The binder covers a patch of an EVE domain-containing protein from Thermoactinomycetaceae, formed mostly by loops and strands and mixing aromatic rings with charged side chains. All structures and outcomes here come from a prediction model, not from measurement, so real binding may differ.

Target: MNQAWIFQYNPRYGFDLMEYLKQYDPNDAETPTWSVNQHRKKIKKGDEVFFWKTQPDSGIYVIGRTLSDPFASHEPTRFGAIKCYVQFDYVLNKPILRKHLLTDPDFTHLSVLRNPKGTNFPVSPKEREILWEFFKHVGISSVF

Starting binder: MKPLRDLTPEELAERFVDRMGRRNPQGYNAAEERRKYRALLASGKLTFEQLAEEYREYFGTADDNAASR

Predicted complex (target, then binder):
Amino acid sequence: MNQAWIFQYNPRYGFDLMEYLKQYDPNDAETPTWSVNQHRKKIKKGDEVFFWKTQPDSGIYVIGRTLSDPFASHEPTRFGAIKCYVQFDYVLNKPILRKHLLTDPDFTHLSVLRNPKGTNFPVSPKEREILWEFFKHVGISSVF
Amino acid sequence: MKPLRDLTPEELAERFVDRMGRRNPQGYNAAEERRKYRALLASGKLTFEQLAEEYREYFGTADDNAASR
């Protein structure tokens, strides 16, 4: 079974994922990359990714996957040279907010809540299972 | 789409920055990079040919002759 991860982004650096997705086509566009700054030996092709916005309304907004293992990129970007290709699959009809996860005892140990510094955070199998219950409850829409 | 040779320096910078941003959504600030390349081109610290060469290094030569592809 593939591992689940949270990949974090901060809109103050100029990236708006929801705006980006308006023109996104996983079959025809430049395949996007995401920095892998933590867990470089554990993140693998085909892993599940929950994309986490830091502010405002911090939380999970988009579900996707990795399309590659981590690799060294020579392209100059803000967050380091090790990246993986990603695919965006679904937008949550309502985000799963940090403020709601903070009060949920099932997420006491969720890495992004405990130590929010970084880009890539593990999600345990139990946390993943419960998050999918939340995703089903709020509903998801295909990004394309 | 115009081939690279038919672009103004500003159009080349715009295309370069747009493609880099699409490929690197999380780590590439297109607005800041656009301002940087405009300043470099205006000052002469970067020439059209230098930027076109950098474009080819990242994106290959397909756009050297692309008119409508």
């Amino acid at each position: 079974m593939n591992q689940a991860w949270i990949f974090q982004y901060n809109p103050r650096y100029g990236f708006d994922l929801m705006e980006y997705l308006k023109q996104y086509d996983p079959n025809d566009a430049e395949t996007p990359t995401w920095s892998v700054n933590q867990h470089r030996k554990k993140i693998k092709k085909g892993d599940e990714v929950f994309f986490w916005k830091t502010q405002p309304d911090s939380g999970i907004y988009v579900i996707g996957r990795t399309l590659s293992d981590p690799f060294a990129s020579h392209e100059p970007t803000r967050f380091g040279a090790i990246k993986c290709y990603v695919q965006f699959d679904y937008v949550l009809n309502k985000p799963i907010l940090r403020k709601h996860l903070l009060t949920d005892p099932d997420f006491t140990h969720l890495s992004v809540l405990r130590n929010p510094k970084g880009t890539n955070f593990p999600v345990s199998p139990k946390e993943r299972e419960i998050l999918w219950e939340f995703f089903k409850h709020v509903g998801i829409s295909s990004v394309f | 789409m115009k081939p690279l040779r038919d672009l103004t320096p500003e159009e080349l910078a715009e295309r370069f920055v747009d493609r880099m941003g699409r490929r690197n959504p999380q780590g590439y600030n297109a607005a800041e990079e656009r301002r940087k390349y405009r300043a470099l081109l205006a000052s002469g610290k970067l020439t059209f040919e230098q930027l076109a060469e950098e474009y080819r290094e990242y994106f290959g030569t397909a756009d050297d002759n692309a008119a409508s592809r």

Each step alters the template, meaning the best design so far. Changed residues always belong to the binder, and their contact partners to the target.

Step 1. Pro25, in the loop after helix 1, rests against target Phe15, Tyr20 and Pro32; Tyr58 in helix 3 lies on His74, Glu75 and Pro76. Say we engineer Pro25Leu + Tyr58Phe into the binder. Gain, loss, or no real change in predicted binding?

Result: Loss. The model finds no convincing placement. Leucine may be too bulky here, or the tyrosine hydroxyl may matter.

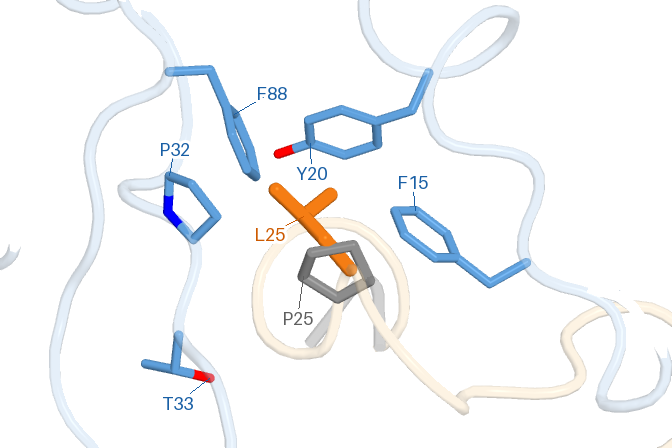
Pro25Leu overlaid on the template's pose near target Phe15, Tyr20 and Pro32, with the old side chain gray, the new one orange and target residues blue. In every panel, a dashed line is a polar contact in that particular model; the discussion ignores those that don't recur across predictions.

Step 2. Met20 in helix 1 touches target Glu75 and Pro76, while loop residue Tyr28 grazes Pro76 and Thr77. Does Met20Tyr + Tyr28Met compromise predicted recognition of the target?

Result: Yes, it is compromised, and the pose becomes uncertain. A rigid ring may fit poorly where flexible methionine sat.

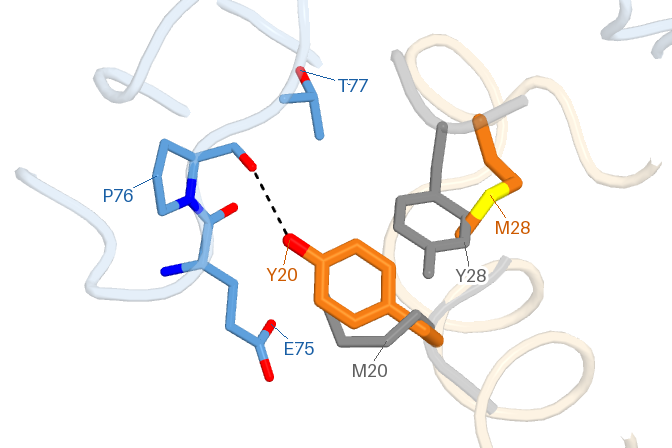
Met20Tyr + Tyr28Met beside target Glu75, Pro76 and Thr77.

Step 3. Arg22 in helix 1 touches target Glu30 and makes a backbone hydrogen bond to Tyr20; Pro25 sits against Phe15, Tyr20 and Pro32. Is the binder expected to bind better with Arg22Lys + Pro25Thr?

Result: Yes, better, and this becomes the template. Lys22 lies against target Tyr20 and hydrogen-bonds to Gln23. Thr25 nestles against Phe15 and Trp34 and bonds to the Thr33 backbone, so it may help by combining packing with a hydrogen bond proline cannot donate. Binder Gln26 trades Phe79 for Tyr9, and binder Asn29 loses its bond to Tyr13.

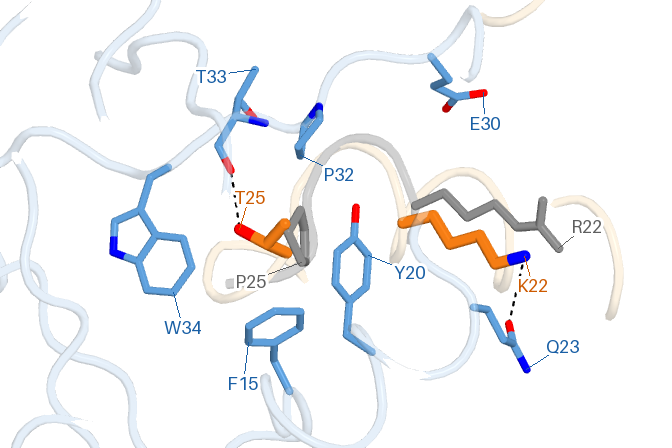
Arg22Lys + Pro25Thr among target Phe15, Tyr20, Gln23, Thr33 and Trp34.

Step 4. Lys22 meets target Tyr20 and Gln23. Its helix neighbour Arg23 forms salt bridges with Glu30 and Glu75 and backbone hydrogen bonds with Thr33. With Lys22Ala + Arg23Leu, is the prediction gain, loss, or no real change?

Result: A large loss, with no reliable pose. Removing two positive charges beside acidic target loops is a plausible cause.

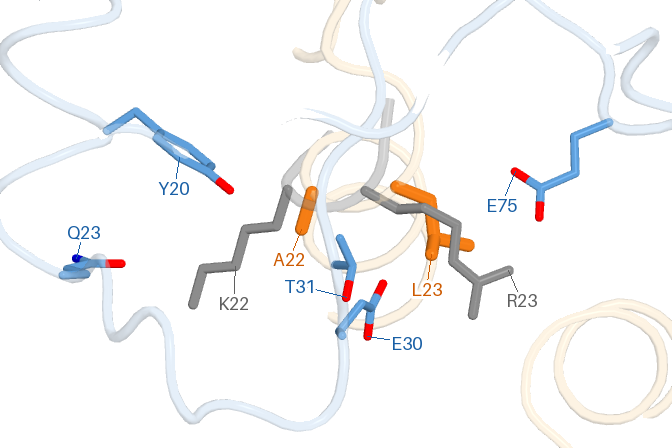
Lys22Ala + Arg23Leu overlaid on the template's pose near target Tyr20, Glu30 and Glu75.

Step 5. Thr25 bonds to target Thr33, and loop residue Gln26 bonds to Ser35 while lying against Tyr9, Phe15 and Trp34. Tyr58 covers Glu75 and Pro76; Ala67 has no lasting contact. Does Thr25Leu + Gln26Asn + Tyr58Lys + Ala67Asp compromise modelled recognition?

Result: Yes, severely, leaving the placement unresolved. Leucine lacks the hydroxyl and asparagine may fall short of Ser35, though neither effect is isolated.

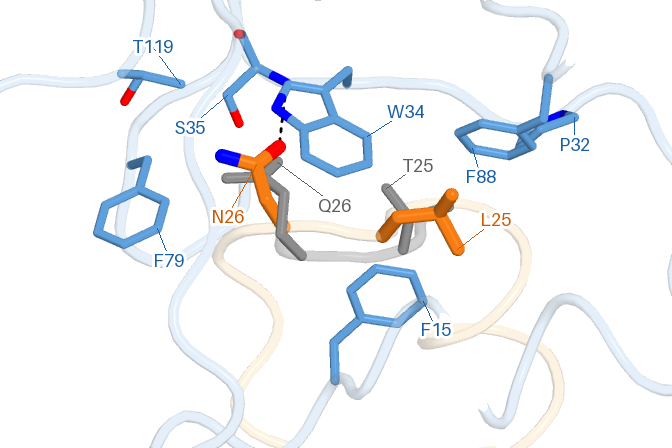
Thr25Leu + Gln26Asn near target Phe15, Trp34 and Ser35.

Step 6. Arg23 bridges target Glu30 and Glu75, and Glu32 in helix 2 pairs with Arg78. Tyr28 brushes Tyr13 and Pro76, and Tyr58 rests on Glu75 and Pro76. Is predicted binding better with Arg23Ile + Tyr28Leu + Glu32Gln + Tyr58Phe?

Result: No, far worse, with no dependable pose. Neutral side chains at 23 and 32 cannot form salt bridges, which probably contributes.

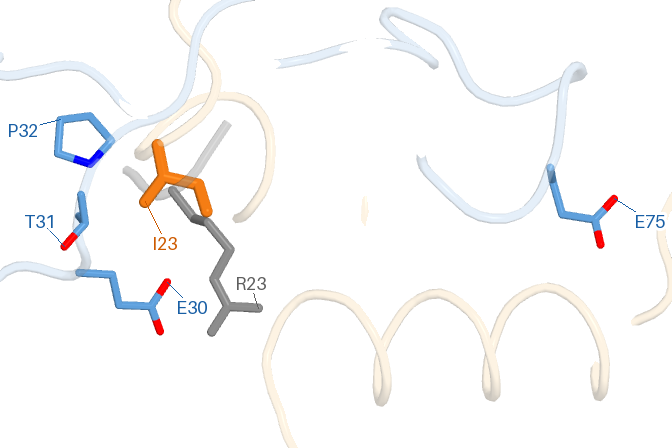
Arg23Ile near target Glu30, Pro32 and Glu75.

Step 7. Arg23 holds the target's glutamates, while loop residue Gly27 bonds backbone to backbone with Arg78. Say we introduce Arg23Leu + Gly27Ala. Gain, loss, or no real change in expected binding?

Result: A large loss; the model cannot settle on a pose. The missing arginine is again a suspect, so this says little about alanine at 27.

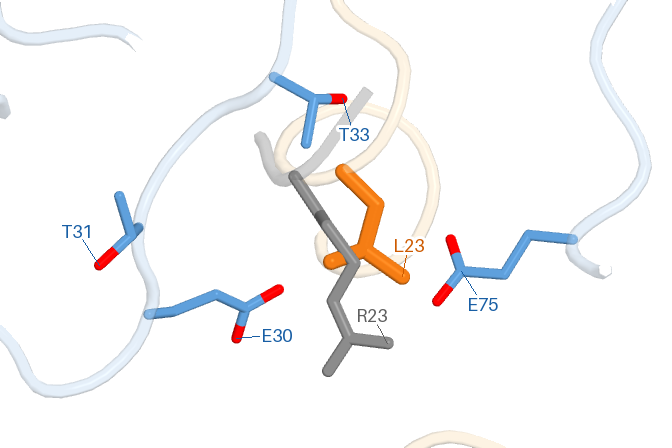
Arg23Leu overlaid on the template's pose near target Glu30, Thr33 and Glu75.

Step 8. Lys22 reaches target Tyr20 and Gln23, and Gln26 bonds to Ser35 beside Trp34. Does Lys22Ser + Gln26Arg compromise predicted recognition?

Result: Yes, badly, and no firm placement emerges. Serine gives up reach and charge, while arginine may crowd the aromatic site.

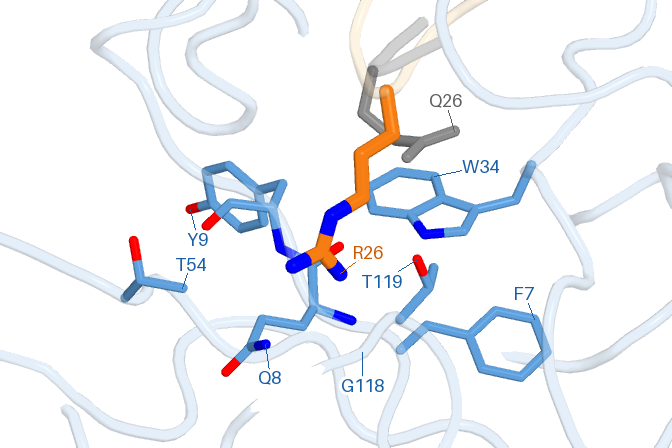
Gln26Arg overlaid on the template's pose near target Gln8, Tyr9 and Trp34.

Step 9. Lys22 leans on target Tyr20 and bonds to Gln23; loop residue Asn29 only skims Tyr13 and Arg78. Does the modelled binder bind better with Lys22Ile + Asn29Tyr?

Result: No, far worse, and its position is uncertain. Isoleucine cannot make lysine's polar contact, and tyrosine may need more room than is available.

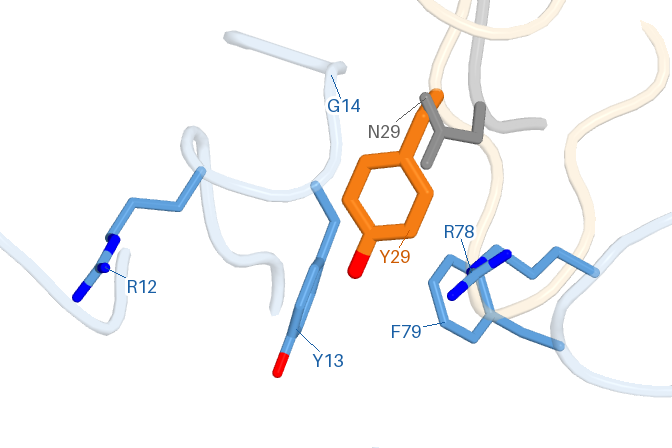
Asn29Tyr overlaid on the template's pose near target Tyr13, Gly14 and Arg78.

Step 10. Lys22 contacts target Tyr20 and Gln23, and Arg23 spans Glu30 and Glu75. Suppose we make Lys22Tyr + Arg23Lys. Gain, loss, or no real change in predicted binding?

Result: A large loss, without a credible pose. Charge at 23 is not enough in this pairing. Arginine's broad guanidinium may be needed to engage both glutamates, or Tyr22 may be responsible.

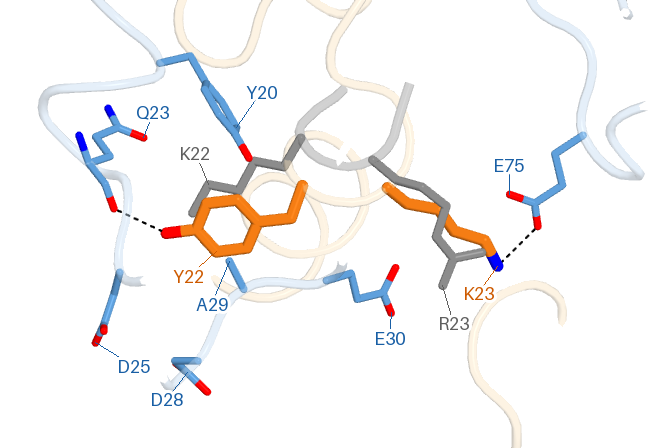
Lys22Tyr + Arg23Lys near target Tyr20, Asp28, Glu30 and Glu75.

Step 11. Arg19 in helix 1 forms a salt bridge with target Glu30, and Gln26 bonds to the backbone and side chain of Ser35. Is Arg19Ala + Gln26Leu expected to compromise recognition?

Result: Yes, greatly, and the pose is unresolved. Leucine could suit the nearby rings, but neither new side chain can hydrogen-bond, which may explain the loss.

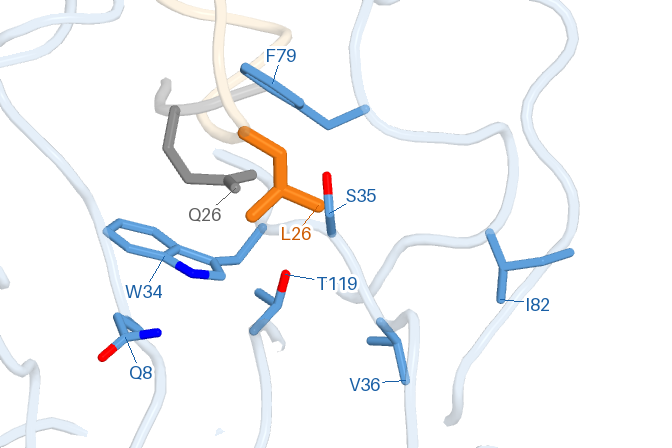
Gln26Leu overlaid on the template's pose near target Trp34, Ser35 and Phe79.

Step 12. Met20 now just grazes target Glu75 and Pro76, and Lys22 meets Tyr20 and Gln23. Arg23 pairs with Glu30 and Glu75, and Phe59 in helix 3 touches Glu30. Is computed binding better with Met20Tyr + Lys22Met + Arg23Glu + Phe59Ser?

Result: No, far worse, with no trustworthy placement. Glu23 would face like charges, making repulsion one likely factor.

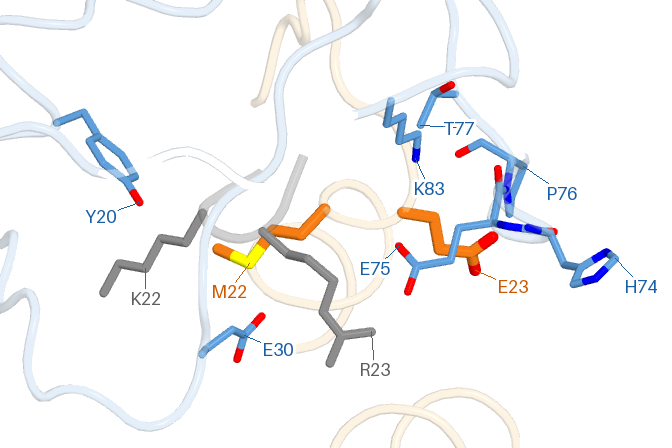
Lys22Met + Arg23Glu overlaid on the template's pose near target Tyr20, Glu30 and Glu75.

Step 13. Asn24 ends helix 1, hydrogen-bonding to target Glu75 and Lys83 and touching Thr77. Thr25 and Gln26 bond to Thr33 and Ser35, while loop residue Leu46 has no lasting contact. Say we engineer Asn24His + Thr25Leu + Gln26Asn + Leu46Ile. Predicted gain, loss, or no real change?

Result: A large loss, with no settled pose. Altering consecutive hydrogen-bonding residues probably disrupts their fit to the target.

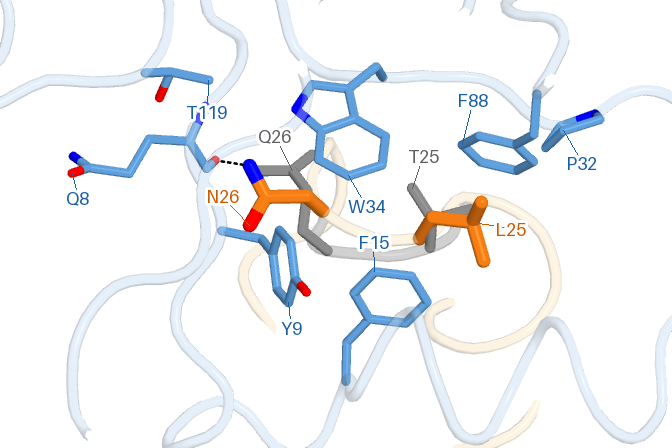
Thr25Leu + Gln26Asn near target Tyr9, Phe15 and Trp34.

Step 14. Gly27 bonds through its backbone to target Arg78. Gly21 in helix 1, and Tyr55 and Glu57 in helix 3, have no persistent target contacts. Does Gly21Ala + Gly27Ser + Tyr55Phe + Glu57Lys compromise predicted recognition?

Result: No, it improves greatly, giving a new template. Ser27 keeps the Arg78 bond and adds one to Lys83. Ala21 brushes target Tyr20 and may steady its helix; Phe55 and Lys57 stay out of contact. Binder Lys22 shifts its packing from Tyr20 to Glu30 and forms a salt bridge with Asp28, and Asn29 regains the Tyr13 backbone. Arg19 releases Glu30, and Gln26 leaves Tyr9. The serine is an appealing explanation, but the changes share the credit.

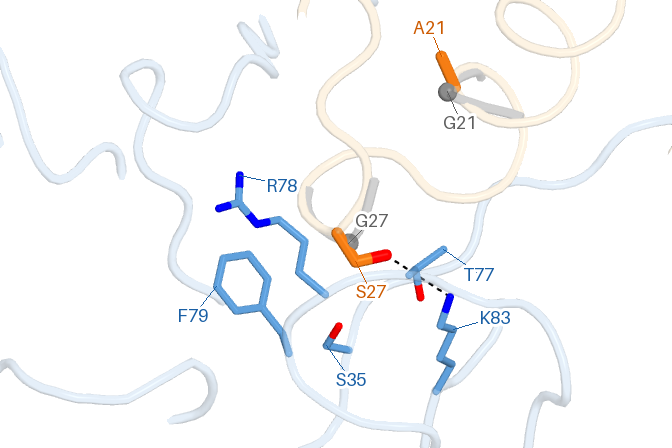
Gly21Ala + Gly27Ser with target Thr77, Arg78, Phe79 and Lys83.

Step 15. Lys22 pairs with target Asp28, Thr25 bonds to Thr33, Ser27 to Arg78 and Lys83, and Asn29 to the Tyr13 backbone. Is the binder predicted to bind better with Lys22Arg + Thr25Pro + Ser27Gly + Asn29Asp?

Result: No, far worse. Arg22 preserves lysine's contacts and Pro25 preserves the packing, but the bonds from 25 to Thr33 and from 27 to Lys83 disappear, and Asp29 disengages. New contacts, including binder Arg19 with Glu30 and Asn24 with Thr33, do not compensate. This suggests that the loop's side-chain hydrogen bonds matter as a group.

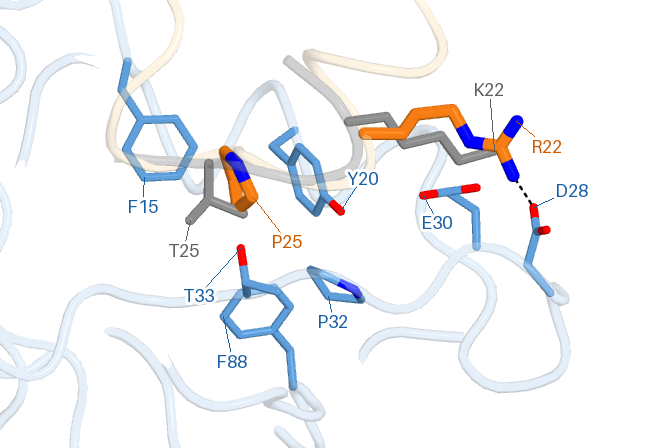
Lys22Arg + Thr25Pro near target Phe15, Tyr20, Asp28, Glu30 and Thr33.

Step 16. Neither Leu46, in a loop, nor Glu54, in helix 3, steadily touches the target. Say we introduce Leu46Ile + Glu54Leu. Gain, loss, or no real change in modelled binding?

Result: Gain, and both changes join the template. Neither new residue engages the target, though binder Arg19 recovers its Glu30 salt bridge and Asn29 stops touching Gly14. The effect may be indirect; the contacts do not clearly explain it.

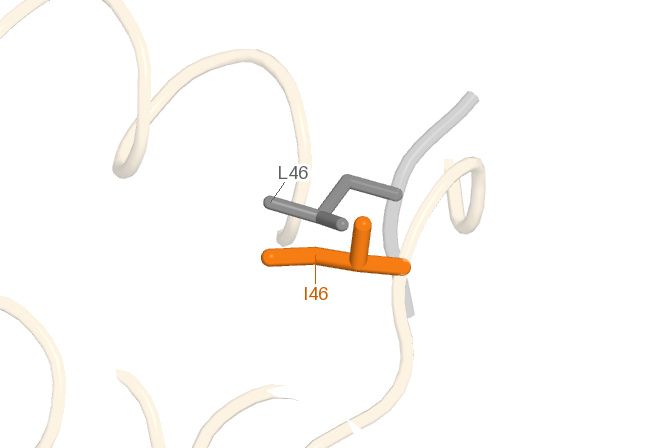
Leu46Ile, with no target residue close enough to draw.

Step 17. Thr25 lies against target Phe15, Tyr20 and Trp34 and bonds to Thr33; Tyr28 lightly brushes Tyr13, Gly14, Phe15 and Thr77. Does Thr25Ser + Tyr28Ile compromise expected recognition?

Result: Yes, severely, leaving the pose in doubt. Serine keeps the hydroxyl but lacks the methyl that may fit against the rings. Alternatively, Tyr28 may support the loop's shape.

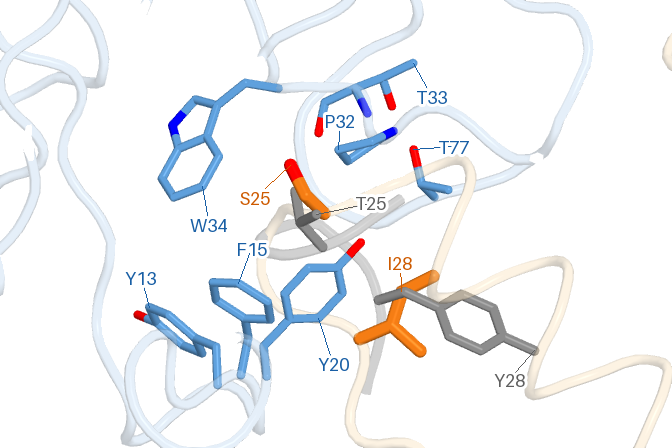
Thr25Ser + Tyr28Ile overlaid on the template's pose near target Phe15, Tyr20, Thr33 and Trp34.

The best design is the template from step 16, with a confidently modelled interface and far better predicted binding than the start. It carries Gly21Ala + Arg22Lys + Pro25Thr + Gly27Ser + Leu46Ile + Glu54Leu + Tyr55Phe + Glu57Lys.

Final binder: MKPLRDLTPEELAERFVDRMAKRNTQSYNAAEERRKYRALLASGKITFEQLAELFRKYFGTADDNAASR

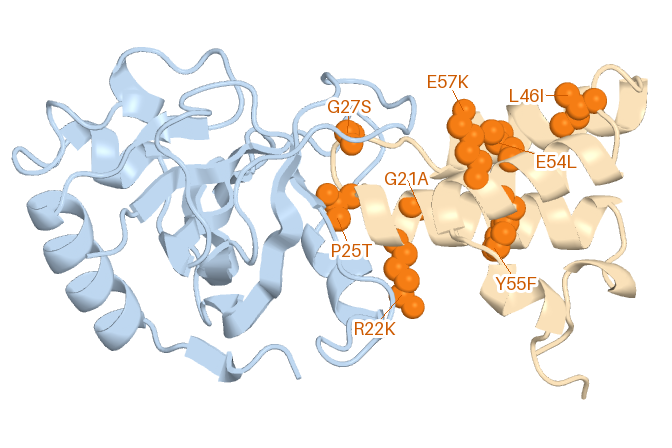
The final complex, with the target pale blue, the binder pale orange and side chains that differ from the start as orange spheres.

The predictions favor an interface carried by the end of binder helix 1 and the following loop. The helix presents long, positive side chains: Arg19 to target Glu30, Lys22 to Asp28, and Arg23 to Glu30 and Glu75. Neutral polar residues follow, with Asn24 bonding to target Glu75 and Lys83, Thr25 to Thr33, Gln26 to Ser35, Ser27 to Arg78 and Lys83, and Asn29 to Tyr13. Thr25 and Gln26 also fit against the target's aromatic rings. At the edges, binder Glu32 pairs with Arg78, while Met20 and Tyr58 provide packing around Glu75.

The predictions disfavor replacing Arg23, removing the charge at 22, putting leucine at 25, or changing Gln26 or Tyr28. Because every step combines changes, these preferences are inferences about groups of residues, and no single position's contribution is established.